# Mutating a nanobody against a RelE/ParE family toxin

The target is a type II toxin-antitoxin system RelE/ParE family toxin from Weeksellaceae.

Target sequence: MVEKIIWTTQAKNELFDILDYWKNRNKSTIYSQKLFQLIQNQINLIILFPEIGRKTNFEDVRVKIIKEYLLFYEVKDSNLYILTIKSSKQNPNKFRIK

Starting nanobody, numbered sequentially along the chain: EVQLVESGGGLVQAGGSLRLSCAASGSSVRVRYSGWYRQAPGKQRVVVASINDRDDARYSNSVKGRFTISRDNAKNTVYLQMNSLKPEDTAVYYCWLLSYSDREYWGQGTQVTVSS

Predicted structure:
Amino acid sequence: MVEKIIWTTQAKNELFDILDYWKNRNKSTIYSQKLFQLIQNQINLIILFPEIGRKTNFEDVRVKIIKEYLLFYEVKDSNLYILTIKSSKQNPNKFRIK
Amino acid sequence: EVQLVESGGGLVQAGGSLRLSCAASGSSVRVRYSGWYRQAPGKQRVVVASINDRDDARYSNSVKGRFTISRDNAKNTVYLQMNSLKPEDTAVYYCWLLSYSDREYWGQGTQVTVSS
């Protein structure tokens, strides 16, 4: 069972950049707030079912699709690590789904 | 397109029971996960129960032992049996599913109100 959620510095920065992008594009925080809530809801689902994400070419790393974003995570020692968040529109996904 | 229709919500006294149903209609979809979320007034939407395509069911701590999720593949339907209901279970309950193509689908929600 997951006991703690740990965001890497990279993932925190990526989340901030994503939310800021939509705020600036839309000139409003409305969508950024909805997207943040959606990401939080998906993390809670991962806590309930850690294996819900697809396996990647990295043994312990899984990926969950959230809108146009890919949330990469790992569960180790009852910690859920949020490793990185990538946009599929920004292209290369070095992780392959098995 | 897949459409999810919830039913079974309503008003019930504390200690009572309700059974929610969620029927998937429209295009055929192969389901990996399905389940129920709820959103209480002024709070964020949270997962309540989920079940995968091998009938492995998981529950949030607040509902363990009181709620049971199940599914009927022949009817493309997922159910939530809610027993021993408490006022804090009052919320809009949303059905969701995750397809094998990793698309998510959501229902419109059904209100559950538990009076003391």
């Amino acid at each position: 069972m997951v006991e703690k959620i740990i965001w890497t510095t990279q993932a925190k920065n990526e989340l901030f950049d994503i939310l800021d992008y939509w705020k600036n594009r839309n000139k409003s925080t409305i969508y950024s707030q909805k997207l943040f809530q959606l990401i939080q809801n998906q993390i809670n689902l991962i806590i309930l079912f850690p294996e819900i994400g697809r396996k990647t070419n990295f043994e312990d790393v899984r990926v969950k699709i959230i809108k146009e974003y890919l949330l990469f995570y790992e569960v180790k020692d009852s910690n859920l690590y949020i490793l990185t968040i990538k946009s599929s529109k920004q292209n290369p996904n070095k992780f392959r789904i098995k | 397109e897949v459409q999810l229709v919830e039913s079974g919500g309503g008003l019930v006294q504390a200690g009572g029971s309700l059974r929610l149903s969620c029927a998937a209609s429209g295009s055929s979809v192969r389901v990996r996960y399905s389940g129920w979320y709820r959103q209480a007034p002024g709070k964020q939407r949270v997962v309540v129960a989920s079940i995968n395509d091998r009938d492995d069911a998981r529950y949030s701590n607040s509902v363990k032992g009181r709620f049971t999720i199940s599914r009927d593949n022949a009817k493309n339907t997922v159910y939530l049996q809610m027993n021993s209901l408490k006022p804090e279970d009052t919320a809009v309950y949303y059905c969701w599913l995750l397809s094998y193509s990793d698309r998510e689908y959501w229902g419109q929600g059904t209100q559950v109100t538990v009076s003391s």

All structures and effects described here are a model's predictions, plausible but untested by experiment.

1. Q: How does the starting nanobody respond to Y33L in CDR1 and Y59H in CDR2?

A: Computed binding goes down sharply, and the variant cannot be placed reliably on the target. Y33 originally packs against target F49 and I52, while Y59 only grazes target L48. Losing the aromatic ring at 33 is the likelier cause, though the pair cannot establish that.

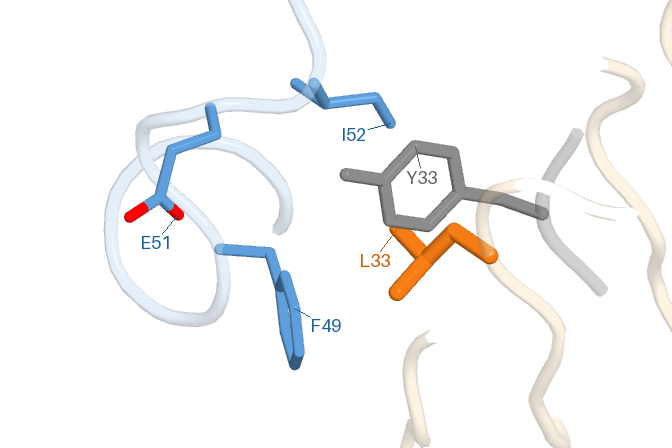
Y33L beside target F49, E51 and I52, with the old side chain gray, the new one orange and target residues blue. Only one of the repeated predictions is pictured each time, with dashes for its possible hydrogen bonds; the discussion ignores those that don't recur across predictions.

2. Q: What does L98G in CDR3 do?

A: It is predicted to diminish binding greatly, leaving no dependable pose. L98 rests against target I52. Glycine removes that hydrophobic side chain and makes the backbone more flexible, and either effect could unsettle the interface.

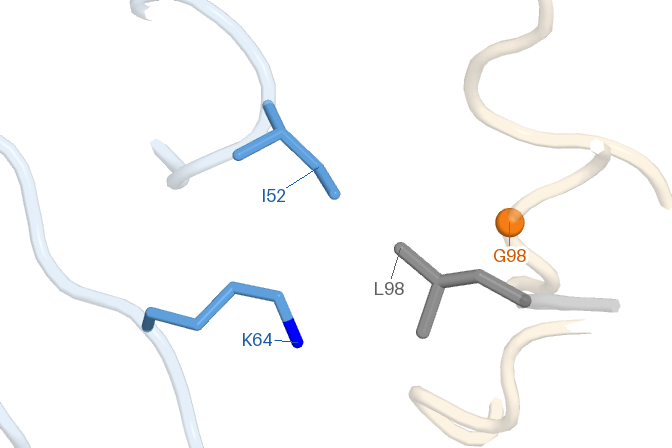
L98G with target I52 and K64.

3. Q: What follows from N52L and D56E in CDR2, with E104L in CDR3?

A: Computed binding goes far down, and the pose becomes uncertain. Leucine cannot reproduce E104's hydrogen bond to target Q42 or its salt bridge to target K64. D56E retains a negative charge at a position near target E51, and N52 has little contact with target F49 to lose. The individual effects are unresolved.

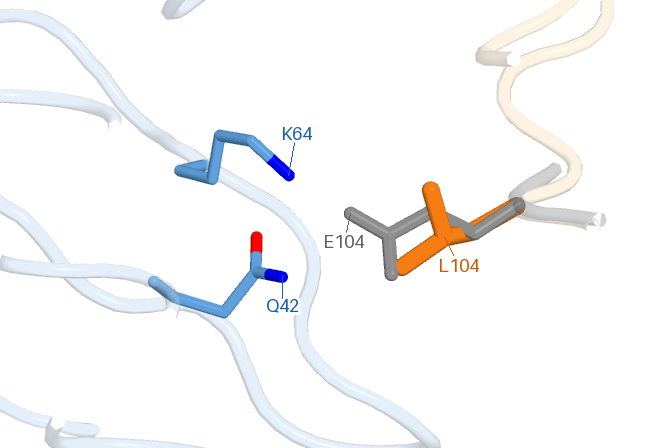
E104L near target Q42 and K64, overlaid on the earlier pose.

4. Q: How does the conservative CDR2 mutation I51L fare?

A: It is predicted to diminish binding. Both side chains merely brush target F49, but two salt bridges disappear elsewhere: binder R58 to target E51, and binder E104 to target K64. The different branching may shift how the nanobody sits.

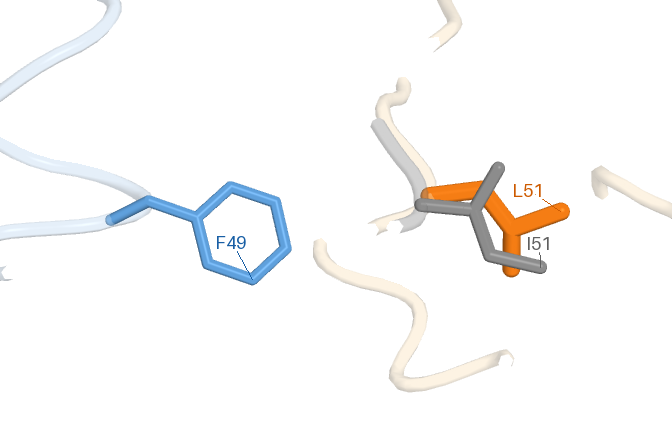
I51L beside target F49.

5. Q: What happens with Y33K in CDR1, plus D102N and E104D in CDR3?

A: Computed binding goes down steeply, with no trustworthy placement. Lysine brings a charge to the position facing hydrophobic target F49 and I52. Asparagine removes the charge that pairs D102 with target R54, and aspartate shortens the reach toward target K64. Any of these could contribute.

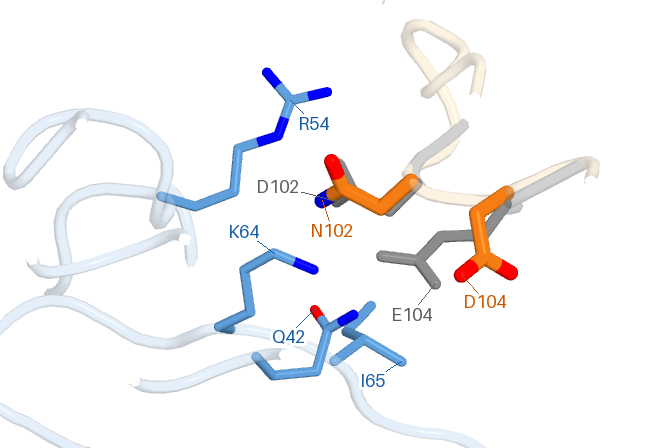
E104D and D102N on the earlier pose, with target Q42, R54, K64 and I65.

6. Q: What is the effect of S50G and R58M in CDR2, together with Y100T in CDR3?

A: Computed binding goes up, making this variant the running best. G50 has less contact with target F49 than serine does. M58 still packs on target L48 and F49, but gives up arginine's hydrogen bond to the L48 backbone and its salt bridge to target E51, which now pairs with binder R54. T100 keeps the backbone hydrogen bond to target R54. Binder D102 loses its packing, and binder E104 its salt bridge. These mostly reduced contacts do not explain the gain.

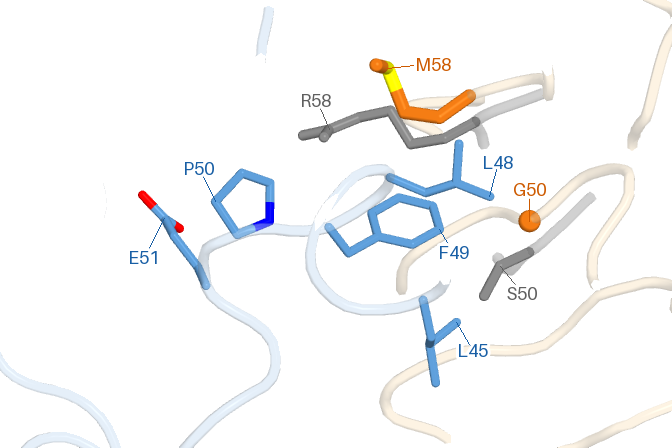
R58M and S50G with target L45, L48, F49, P50 and E51.

7. Q: How do Y33H in CDR1 and G50F in CDR2 affect the running best?

A: They are predicted to diminish binding severely, and the model finds no convincing complex. Histidine offers target F49 and I52 a smaller, more polar ring than tyrosine, while phenylalanine may crowd the space beside F49.

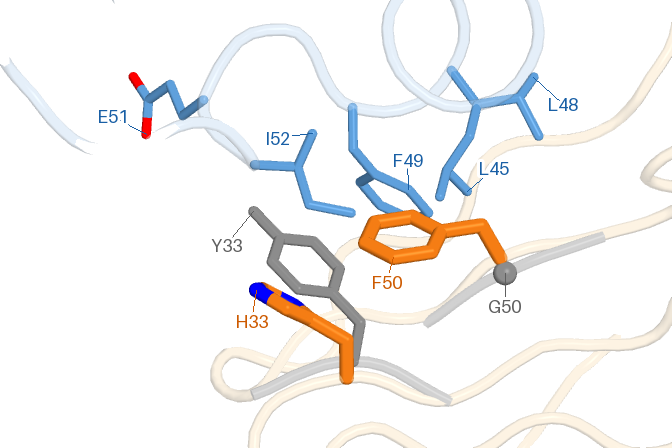
Y33H and G50F superimposed on the earlier pose, near target L45, L48, F49, E51 and I52.

8. Q: What does the CDR2 reversion M58R do?

A: It is predicted to boost binding greatly and becomes the running best, retaining S50G and Y100T. Arginine packs on target L48 and F49 as methionine does, and also restores the hydrogen bond to the L48 backbone, a likely source of the gain. Binder R54 loses its salt bridge to target E51, and R58 does not regain its own, so that pairing appears dispensable.

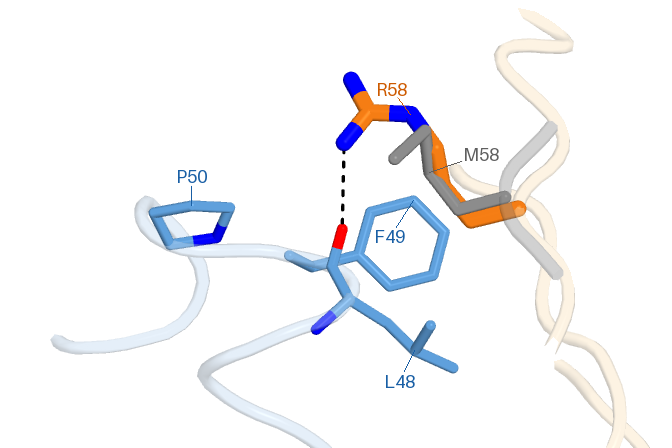
M58R with target L48, F49 and P50.

9. Q: What comes of Y33S in CDR1 with G50Q in CDR2?

A: Computed binding goes down heavily, and no orientation is well supported. Serine is probably too small to cover target F49 and I52, and glutamine brings a polar amide toward the same hydrophobic surface.

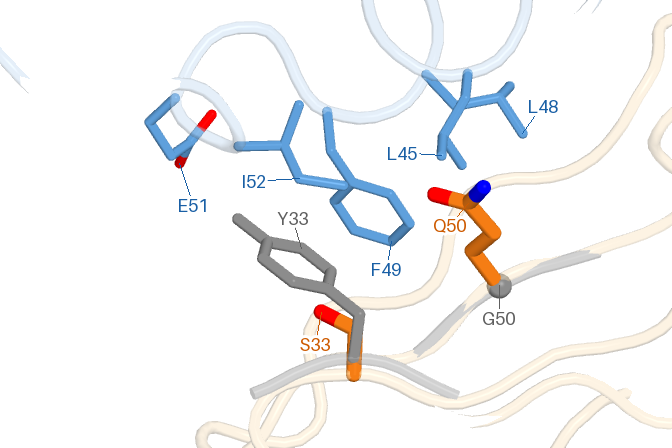
Y33S and G50Q laid over the earlier pose, with target L45, L48, F49, E51 and I52.

10. Q: How does the nanobody take R32Y and Y33F in CDR1, plus R58Y in CDR2?

A: The trio is predicted to diminish binding greatly, leaving the pose unresolved. Binder R32 and R58 donate hydrogen bonds to the backbones of target I52 and L48, respectively, which rigid tyrosines may be unable to match. Y33F removes only a hydroxyl, but its own effect is unknown.

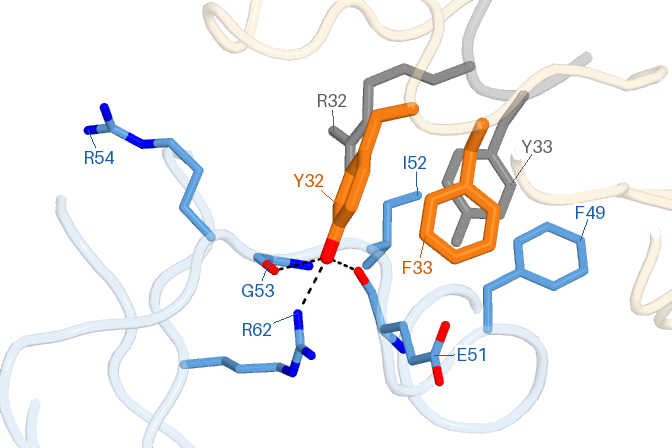
R32Y and Y33F with target F49, E51, I52, G53, R54 and R62.

11. Q: What does T100W in CDR3 change?

A: Computed binding stays about level, and the running best keeps threonine. Tryptophan makes the same hydrogen bond to target R54 as threonine and the original tyrosine. That bond uses the binder's backbone, which probably explains why such different side chains fit.

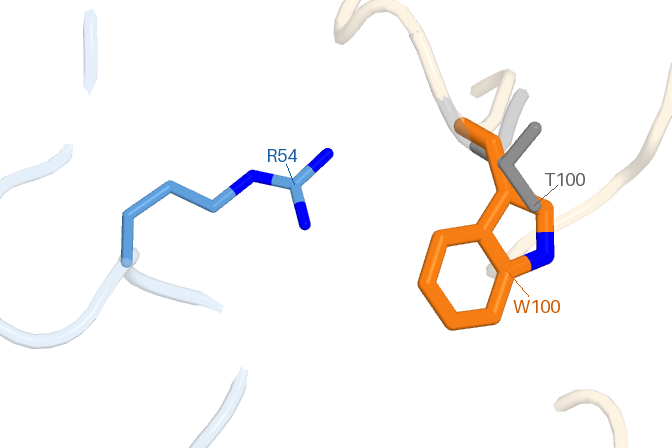
T100W beside target R54.

12. Q: What happens with D102N alone in CDR3?

A: Computed binding goes down. Asparagine is close to aspartate in size but neutral, so the salt bridge with target R54 gives way to simple packing. Binder R32 and T100 also lose their contacts with that arginine, suggesting that D102's charge holds it in place for them.

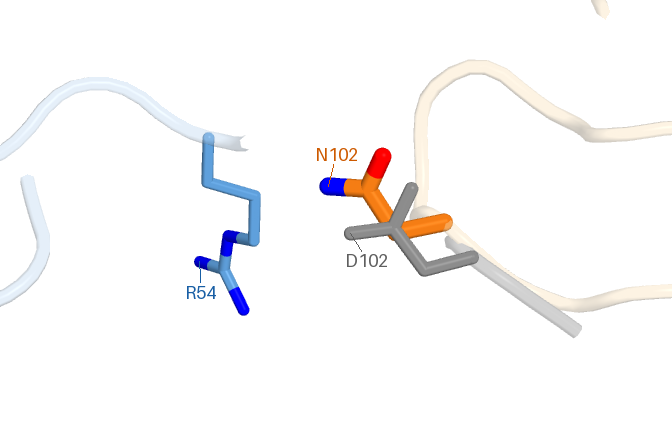
D102N beside target R54.

13. Q: How do R32I and Y33A in CDR1 fare together?

A: They are predicted to diminish binding drastically, with no credible docking arrangement. Isoleucine's side chain cannot hydrogen-bond to the backbone of target I52, and alanine lacks the ring that covers target F49 and I52. Two neighboring holds on one target loop probably go at once.

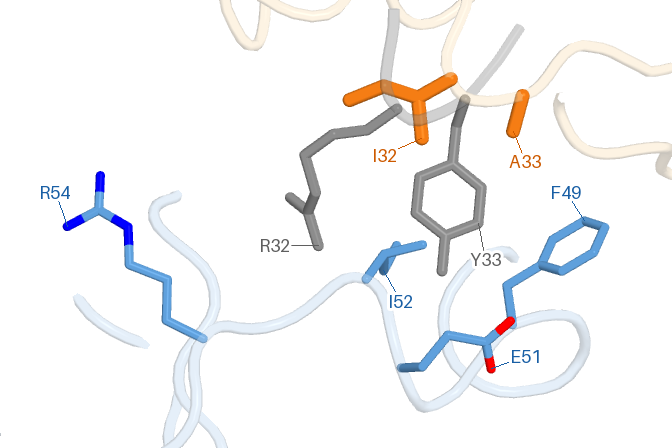
R32I and Y33A with target F49, E51, I52 and R54.

14. Q: What results from R54L and R58I, both in the binder's CDR2?

A: Computed binding goes down by a wide margin. Binder position 54 has no lasting target contact before or after. I58 packs on target L48 and F49 but loses the hydrogen bond to the L48 backbone. This echoes methionine and suggests that packing alone falls short, although R54L may contribute.

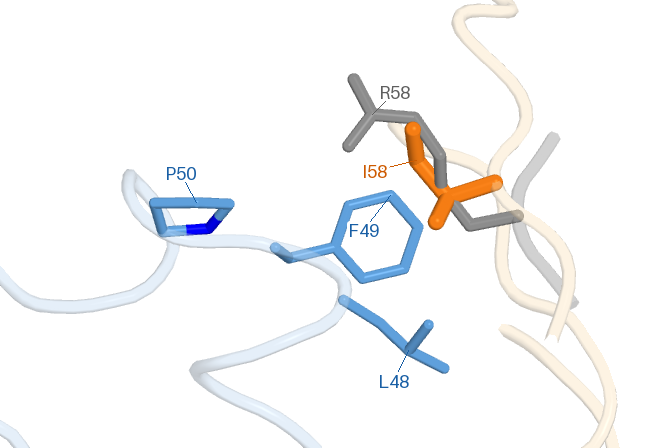
R58I with target L48, F49 and P50.

15. Q: What is the effect of G50P in CDR2 and E104D in CDR3?

A: The pair is predicted to boost binding, and both mutations enter the running best. Where glycine scarcely reaches target F49, proline packs against target L45, L48 and F49. Binder D56 also gains packing on F49, and binder D102 on target I65. E104, by now only skimming target Q42 and K64, becomes an aspartate with no persistent contact. Proline's compact nonpolar ring is the likelier cause, though it is not tested alone.

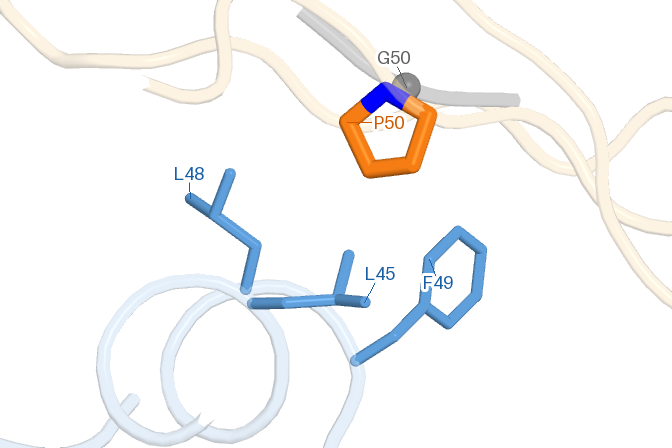
G50P with target L45, L48 and F49.

16. Q: What do D56N in CDR2 and D102I in CDR3 do?

A: Computed binding goes down sharply. N56 retains little of aspartate's contact with target F49. I102 packs on target R54 and I65 but cannot form the salt bridge to R54. As with D102N, the missing charge is a plausible cause.

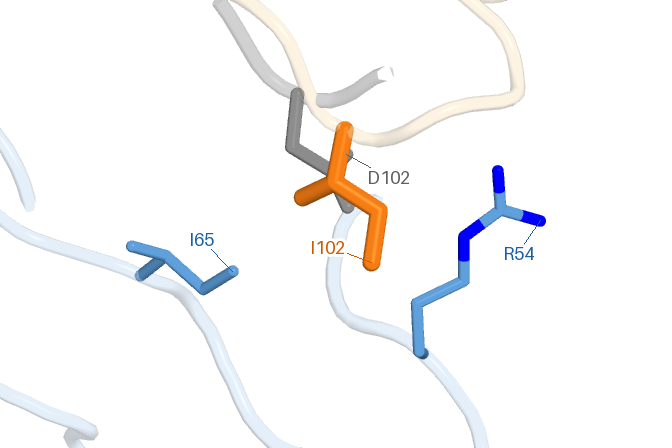
D102I with target R54 and I65.

17. Q: How does the running best respond to P50K and R58G in CDR2?

A: These mutations are predicted to diminish binding greatly, and the placement becomes unreliable. Lysine puts a charge where proline meets hydrophobic target L45, L48 and F49. Glycine removes the side chain with which R58 both packs and hydrogen-bonds to that patch.

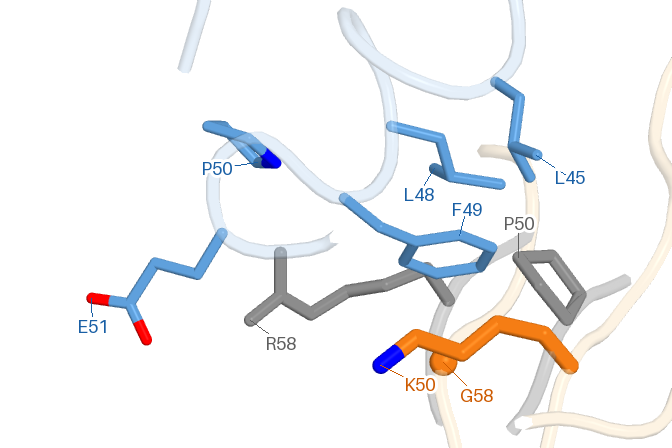
P50K and R58G with target L45, L48, F49, P50 and E51.

18. Q: What do R32Y and Y33F in CDR1 and R58Y in CDR2 do now that binder P50 and D104 are present?

A: Computed binding again goes far down, without a settled pose. Proline's added packing apparently cannot offset this combination, which replaces both arginines that bond to the backbone of target I52 and L48.

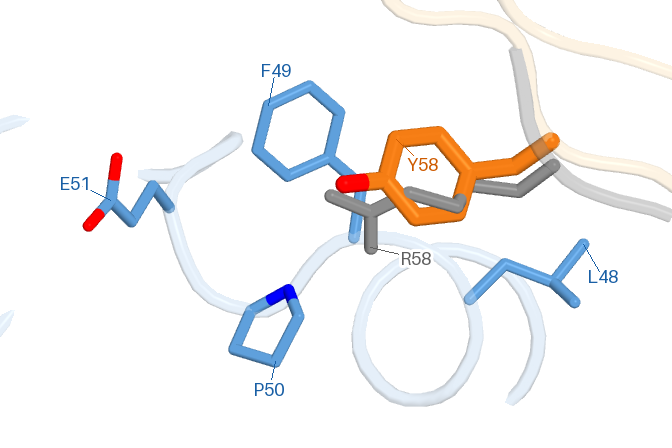
R58Y with target L48, F49, P50 and E51.

19. Q: What follows from Y33W in CDR1, I51Y in CDR2 and D102F in CDR3?

A: They are predicted to diminish binding substantially. W33 covers target F49 and I52 and also reaches target E51, binder W96 gains contact with I52, and Y51 still only grazes F49. However, F102 packs on target R54 without a salt bridge and loses target I65. Binder R32 loses its hydrogen bond to I52 and its packing on R54, and lies near the like charge of target R62. The added packing seems not to repay these losses.

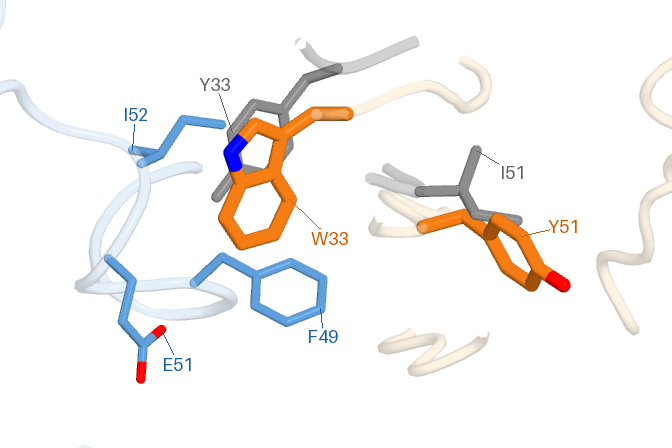
Y33W and I51Y with target F49, E51 and I52.

The best design overall is variant 15, which carries S50P, Y100T and E104D relative to the start. Its computed binding is far stronger than the starting nanobody's, and its interface is modelled with confidence.

Final sequence: EVQLVESGGGLVQAGGSLRLSCAASGSSVRVRYSGWYRQAPGKQRVVVAPINDRDDARYSNSVKGRFTISRDNAKNTVYLQMNSLKPEDTAVYYCWLLSTSDRDYWGQGTQVTVSS

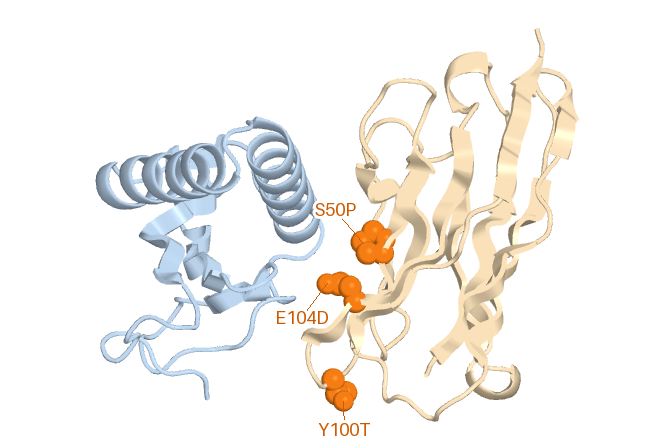
The final complex, with the target pale blue, the binder pale orange and side chains that differ from the start as orange spheres.

The predictions favor a binder that covers the hydrophobic patch of target L45, L48, F49 and I52, where a helix runs into a loop. Compact proline suits binder position 50, alongside Y33, V47, W96 and L98. Binder N52 and D56 add packing on target F49, while framework Q44 and R45 meet target Q37 and N41. Tyrosine is the safest choice at 33, although its replacements all come with other mutations.

Around that patch, the predictions favor arginines at binder 32 and 58, bonding to the backbone of target I52 and L48, and aspartate at 102, pairing with target R54. Position 100 bonds through its backbone and accepts threonine or tryptophan, while salt bridges to target E51 and K64 appear optional.

The predictions argue against removing the L98 side chain, neutralizing D102, replacing R58 with a purely hydrophobic residue or disturbing I51. More tentatively, they discourage long or bulky side chains at 50.